Biochemist: The target is the PolC-type DNA polymerase III from a Chlamydiota bacterium.

Target sequence: MSPLHKRPIYYDTETTGLHSKSDHIIELAAYDPVNNRSFSKLINPGVPIPAAASAIHKITDQMVADAASFAEVGREFIDFCDGEIVLIAHNNDGFDRHFLVAEGERAGITWPAWPMVDSLKWARKYRPDLPRHSLQFLRKIYGVAENNAHRALDDVVVLHQVFSAMIDDLSMEKVLELLDAPNRPLSVS

Starting minibinder: MKLTKEQRTIAMFAIMALAHAIKGGDGFEEVKRLLGYSSDEENDQEAIFEKLSELYDLLEADQ

Here is the predicted structure of the unmutated complex.
Amino acid sequence: MSPLHKRPIYYDTETTGLHSKSDHIIELAAYDPVNNRSFSKLINPGVPIPAAASAIHKITDQMVADAASFAEVGREFIDFCDGEIVLIAHNNDGFDRHFLVAEGERAGITWPAWPMVDSLKWARKYRPDLPRHSLQFLRKIYGVAENNAHRALDDVVVLHQVFSAMIDDLSMEKVLELLDAPNRPLSVS
Amino acid sequence: MKLTKEQRTIAMFAIMALAHAIKGGDGFEEVKRLLGYSSDEENDQEAIFEKLSELYDLLEADQ
């Protein structure tokens, strides 16, 4: 039984830029380890992708030209995130959540009030002994295989493995303490 | 001061690379300290992303 008391869904986004109010999600990926299901969609942002962003995530205008809009993909994401779930992302509270809120507003989507967990915040709280808490650093600490392919989906698979290893190290008492920490629901403005 | 095309390209990539590092959980505290920010983490991170985005746009618009 999951110590989270809800089914975890790990997600990640790639974007045109840094600012949620003016930039757009161009890739949305998620992994449901309980049901062994994956979600991976490119998204047409309706604007050009800056070359500097493409240099990092390797997503180009040509790759997204025939992709659906966020209005469609966001609703497909809601369908994927069925039942009693918790969304998990690394730096969710500082990045990915803001993009979901902004894109949902632009697309006329009303998000379910999903509880959300920021795995970066959890890692800092559980492993204050480590000098860094980026996903790639934690991957090495927990012996998770290096990802070398599809950007967001590979990252969510790595995130699942890292976060699971971190939870497995915890006693049930310590897991219950972390679950009592405030979670940030998506629908809070 | 005008930058060469090469200098602008490198600067624009460096801004995006720093932002990607902060997204992934690295470099935020260093930049926060350099800028003198002392608010909560979420607000400070958004302010840093906003500043980086503004700088990127200025470099892009500068011929």

Structural biologist: Every structure and binding effect here is computed rather than measured.

Biochemist: What do G24D and L52M do to the binder?

Structural biologist: Together they are predicted to improve binding. In helix 1, Asp24 rests against target Leu135 and forms a backbone hydrogen bond with it, where glycine only grazed it. In helix 3, Met52 reaches target Leu18 better than leucine did. Either could be responsible, and this mutant becomes the incumbent.

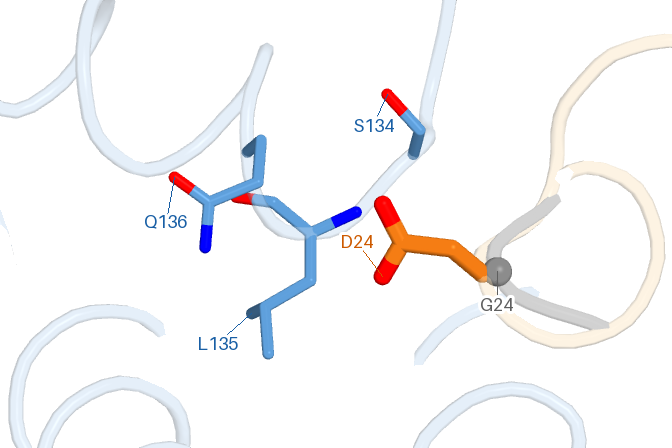
G24D near target Ser134, Leu135 and Gln136, with the old side chain gray, the new one orange and target residues blue. Each close-up shows one of several predicted models, with close polar atoms joined by dashes; the discussion ignores those that don't recur across predictions.

Biochemist: And Q45E, in helix 3?

Structural biologist: It is predicted to impair binding. The side chain stays against target Gly94 but loses glutamine's hydrogen bond to Asn91. A negative charge may be unwelcome near target Asp93. The incumbent stays.

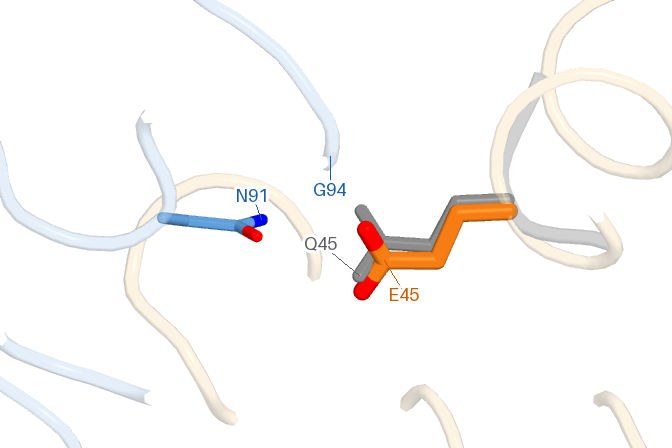
Q45E with target Asn91 and Gly94.

Biochemist: What about D26Y, in the loop after helix 1?

Structural biologist: Impaired binding is the prediction, so it is dropped. Tyrosine leans on target Arg132 but gives up aspartate's hydrogen bond to Ser134, suggesting that a small polar group fits better.

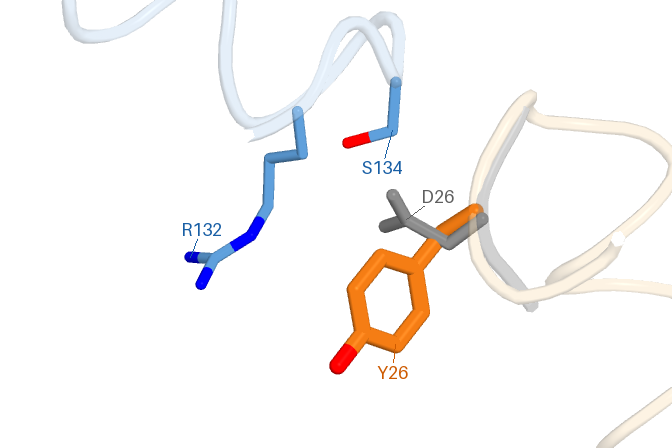
D26Y with target Arg132 and Ser134.

Biochemist: Suppose F13L is combined with Q45E?

Structural biologist: The pair is predicted to impair binding and is discarded. Phe13, in helix 1, covers target Ala55 and Ile56, whereas the smaller leucine meets Ala52 instead. Glu45 keeps the bond to target Asn91 here, though it loses Gly94. The leucine's own effect cannot be separated.

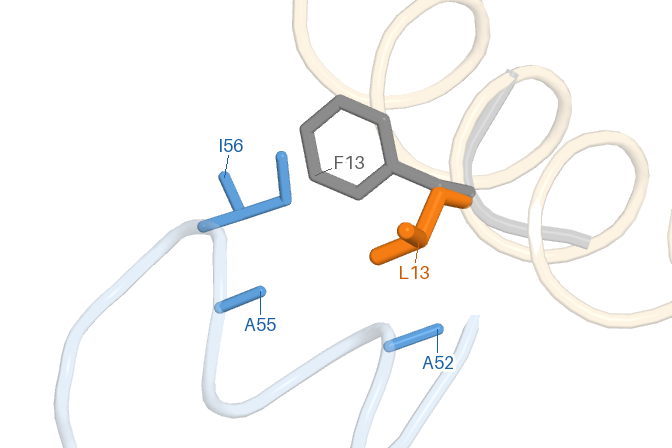
F13L with target Ala52, Ala55 and Ile56.

Biochemist: How do E42N and E50S fare?

Structural biologist: Predicted binding is essentially unchanged, and the incumbent holds. Glu42 has salt bridges to target Lys121 and Arg184 but sits near the like-charged Asp93. Asparagine sheds both attraction and repulsion, which may cancel, and hydrogen-bonds to Lys121. Ser50 touches target His19, as glutamate did.

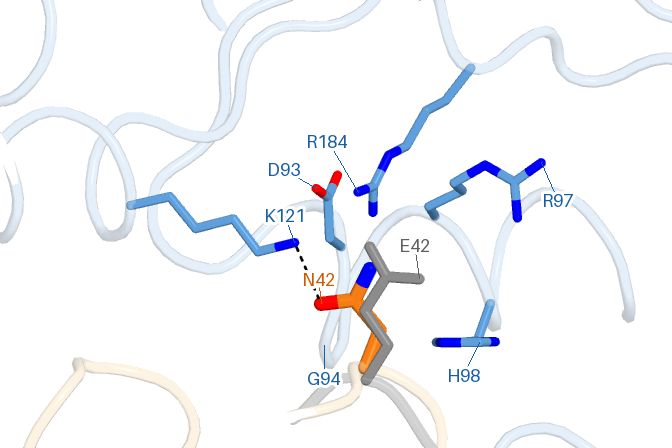
E42N with target Asp93, Lys121 and Arg184.

Biochemist: What happens with K23E and G25E?

Structural biologist: They are predicted to impair binding severely and are rejected. No reliable bound arrangement emerges. Binder Lys23 normally forms salt bridges with target Asp12 and Glu14 and hydrogen-bonds to the Thr13 backbone, so glutamate there would probably be repelled. Replacing the loop's Gly25 may also contribute.

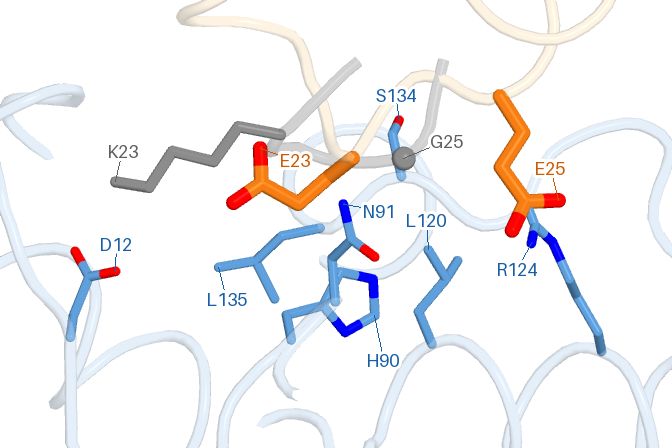
K23E and G25E laid onto the earlier design's pose, near target Asp12, Asn91, Leu120 and Arg124.

Biochemist: And D24F with E50Y?

Structural biologist: These are predicted to impair binding greatly, so neither stays. Phe24 keeps the backbone bond to target Leu135 but brings a nonpolar ring against Asp12 and Asp155, plausibly a poor match. Tyr50 still meets target His19, while binder Met16 loses target Ile56.

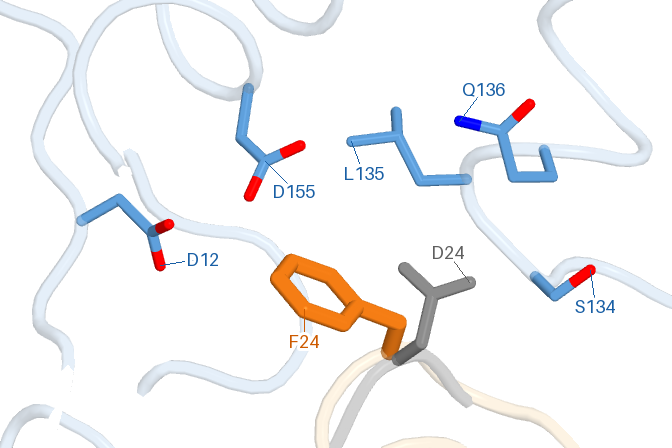
D24F with target Asp12, Leu135 and Asp155.

Biochemist: What comes of G25Y and E50N?

Structural biologist: Binding is predicted to be badly impaired, and the incumbent remains. The complex cannot be modelled with confidence. Binder Gly25 lies just off target Leu120 and Ser134, and its loop may need glycine's small size or flexibility. Asn50, replacing a contact with target His19, cannot be ruled out.

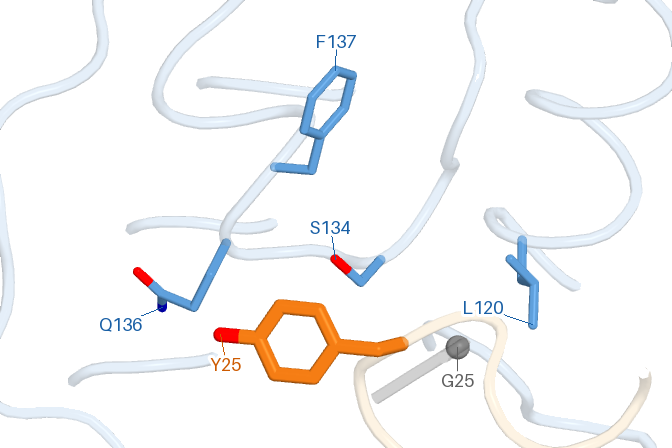
G25Y laid onto the earlier design's pose, near target Leu120, Ser134, Gln136 and Phe137.

Biochemist: What does E50K do alone?

Structural biologist: It is predicted to leave binding about the same and is not adopted. Lysine lies against target His19 just as glutamate does, so charge seems unimportant there.

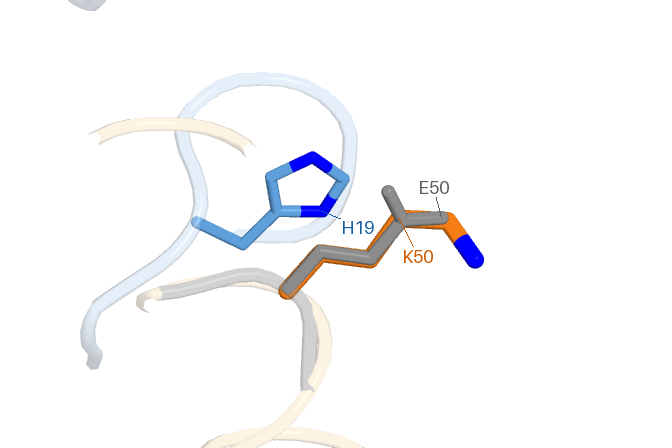
E50K with target His19.

Biochemist: How about D24P with D26N?

Structural biologist: The pair is predicted to impair binding sharply and is set aside. No trustworthy pose is found. Proline lacks a backbone NH and could disrupt the hydrogen bond to target Leu135, while Asn26 alters the group that bonds to Ser134.

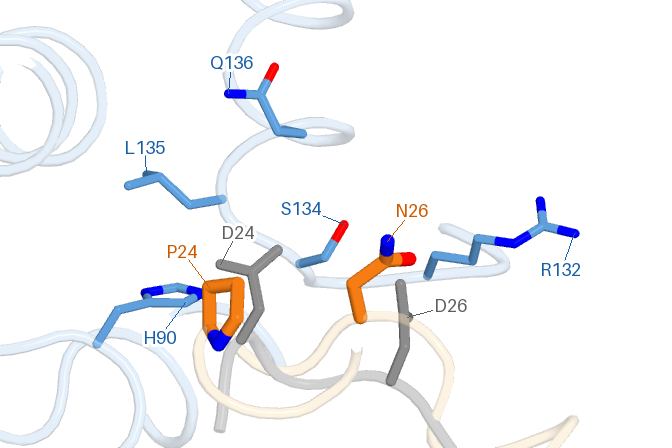
D24P and D26N with target Arg132, Ser134 and Leu135.

Biochemist: And F13S?

Structural biologist: This mutation is predicted to impair binding, so Phe13 stays. Serine only brushes target Ala52 and leaves Ala55 and Ile56. As with leucine, the ring's hydrophobic coverage is missing, which probably explains the cost.

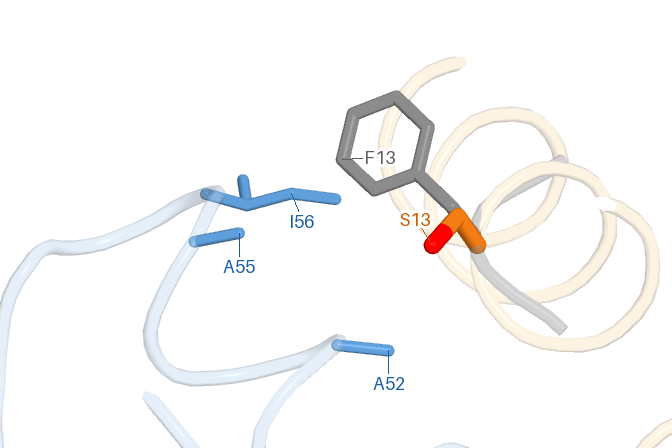
F13S with target Ala52, Ala55 and Ile56.

Biochemist: What if E41K and E42K reverse two charges in helix 3?

Structural biologist: Little change in binding is predicted, and the incumbent stands. The glutamates' salt bridges to target Arg124, Lys121 and Arg184 vanish, as does the repulsion from Asp93, and neither lysine finds a lasting partner. Those bridges apparently contribute little overall.

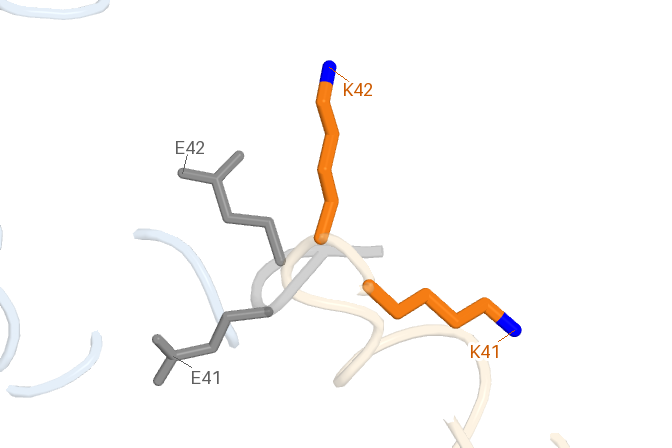
E41K and E42K, with the old binder laid onto the new pose and no target residue close enough to draw.

Biochemist: What about E46Q, along the same helix?

Structural biologist: It is predicted to improve binding, giving a new incumbent. Glu46 hydrogen-bonded to target Ser20, whereas glutamine bonds to the Gly94 backbone and lies against His98. Unlike a carboxylate, its amide can donate a hydrogen bond to a carbonyl, a likely advantage. Binder Glu42 also trades target Lys121 for His98 and escapes repulsion from Asp93.

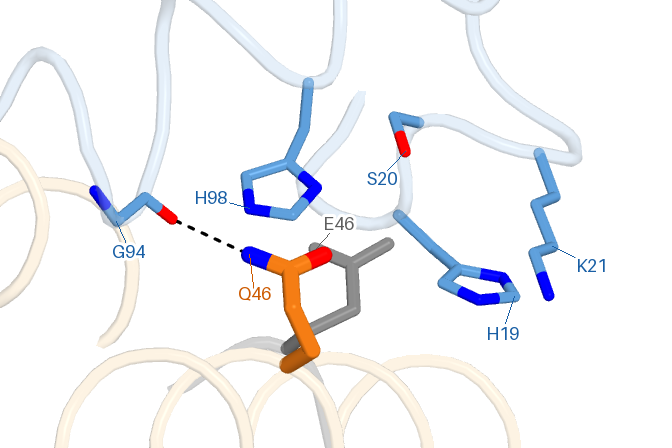
E46Q with target Ser20, Gly94 and His98.

Biochemist: How do M16W and Q45T turn out?

Structural biologist: They are predicted to impair binding heavily and are not kept. In helix 1, Trp16 retains methionine's contacts around target Leu18, Ala53 and Ile56 and adds Thr16. However, binder Phe13 loses target Ala55 and Ile56, and Lys23 loses its bond to Thr13, perhaps displaced by the bulky indole. Thr45 also lacks the bond to target Asn91.

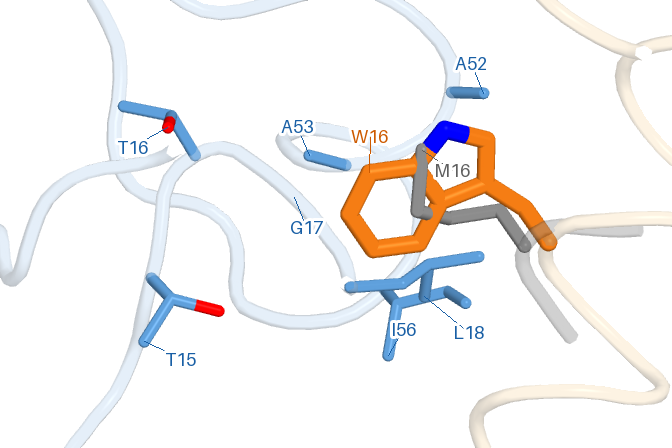
M16W with target Thr16, Leu18, Ala53 and Ile56.

Biochemist: And A19G with Y56F?

Structural biologist: The prediction is improved binding, and both join the incumbent. Gly19, in helix 1, nearly loses alanine's contact with target Leu18. Phe56, in helix 3, sits against target Pro50 and Ala52 just as tyrosine did. These contacts don't explain the gain.

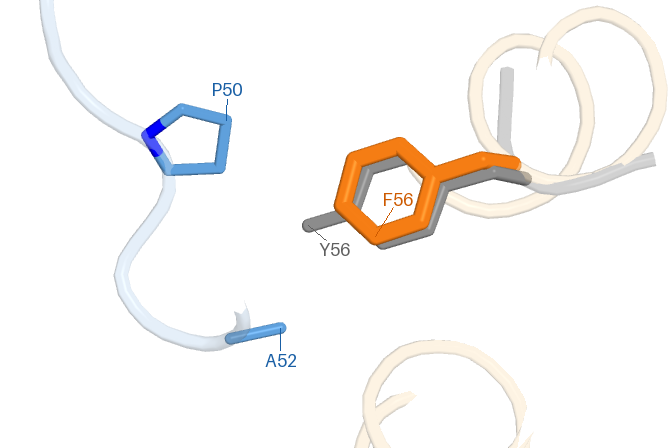
Y56F with target Pro50 and Ala52.

Biochemist: What follows from D26N and F56Q?

Structural biologist: This mutant is predicted to impair binding and is passed over. Asn26 loses aspartate's current salt bridge to target Arg132 and hydrogen bond to Ser134, while polar Gln56 leaves the nonpolar Pro50 and Ala52. Binder Lys23 also loses its links to target Asp12 and Thr13. Either mutation could be the cause.

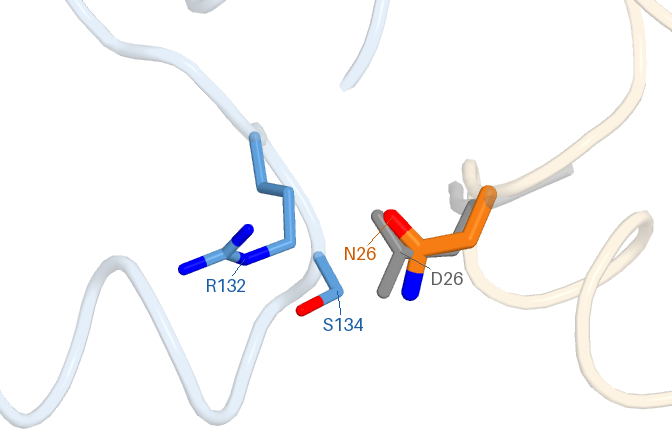
D26N with target Arg132 and Ser134.

Biochemist: What about M12L and D24N?

Structural biologist: They are predicted to make no appreciable difference to binding, so the incumbent is retained. Leu12, like methionine, merely skims target Ala52. Asn24 loses aspartate's other contacts but preserves the backbone bond to target Leu135, suggesting that the charge is dispensable.

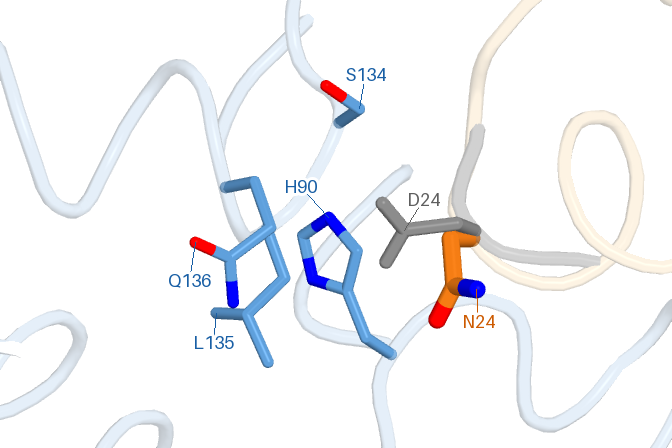
D24N with target Ser134 and Leu135.

Biochemist: Which design is best overall?

Structural biologist: The one carrying A19G, G24D, E46Q, L52M and Y56F. It is predicted to bind far better than the start, with a confidently modelled interface.

Final sequence: MKLTKEQRTIAMFAIMALGHAIKDGDGFEEVKRLLGYSSDEENDQQAIFEKMSELFDLLEADQ

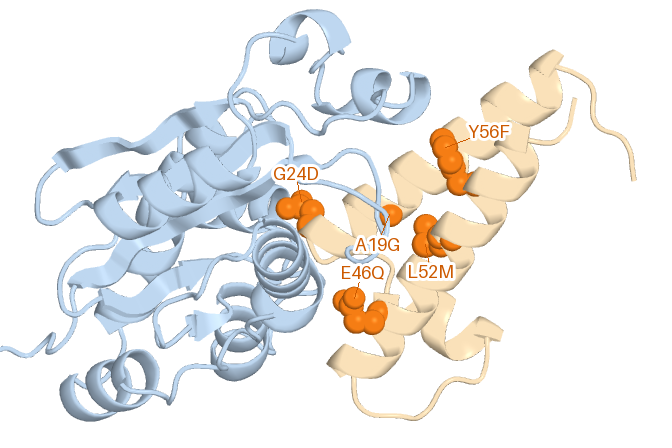
The final complex, with the target pale blue, the binder pale orange and side chains that differ from the start as orange spheres.

Biochemist: So what does this target want from a binder?

Structural biologist: The predictions favor hydrophobic coverage beside a precise polar network. Binder Phe13 and Met16 cover the target patch around Ile56, Phe49 and Met52 meet target Leu18, and an aromatic ring at 56 meets target Pro50. Binder Lys23 pairs with target Asp12 and Glu14, followed by a small polar residue at 24, glycine at 25 and aspartate at 26. Neutral glutamines at 45 and 46 bond to target Asn91 and Gly94. Binder positions 41, 42 and 50 tolerate charge reversal.

The predictions argue against shrinking Phe13, putting glutamate at 45 or 46, or placing tyrosine at 26. Judging only from paired mutations, they also disfavor tryptophan at 16, an acid at 23, phenylalanine or proline at 24, and larger residues at 25.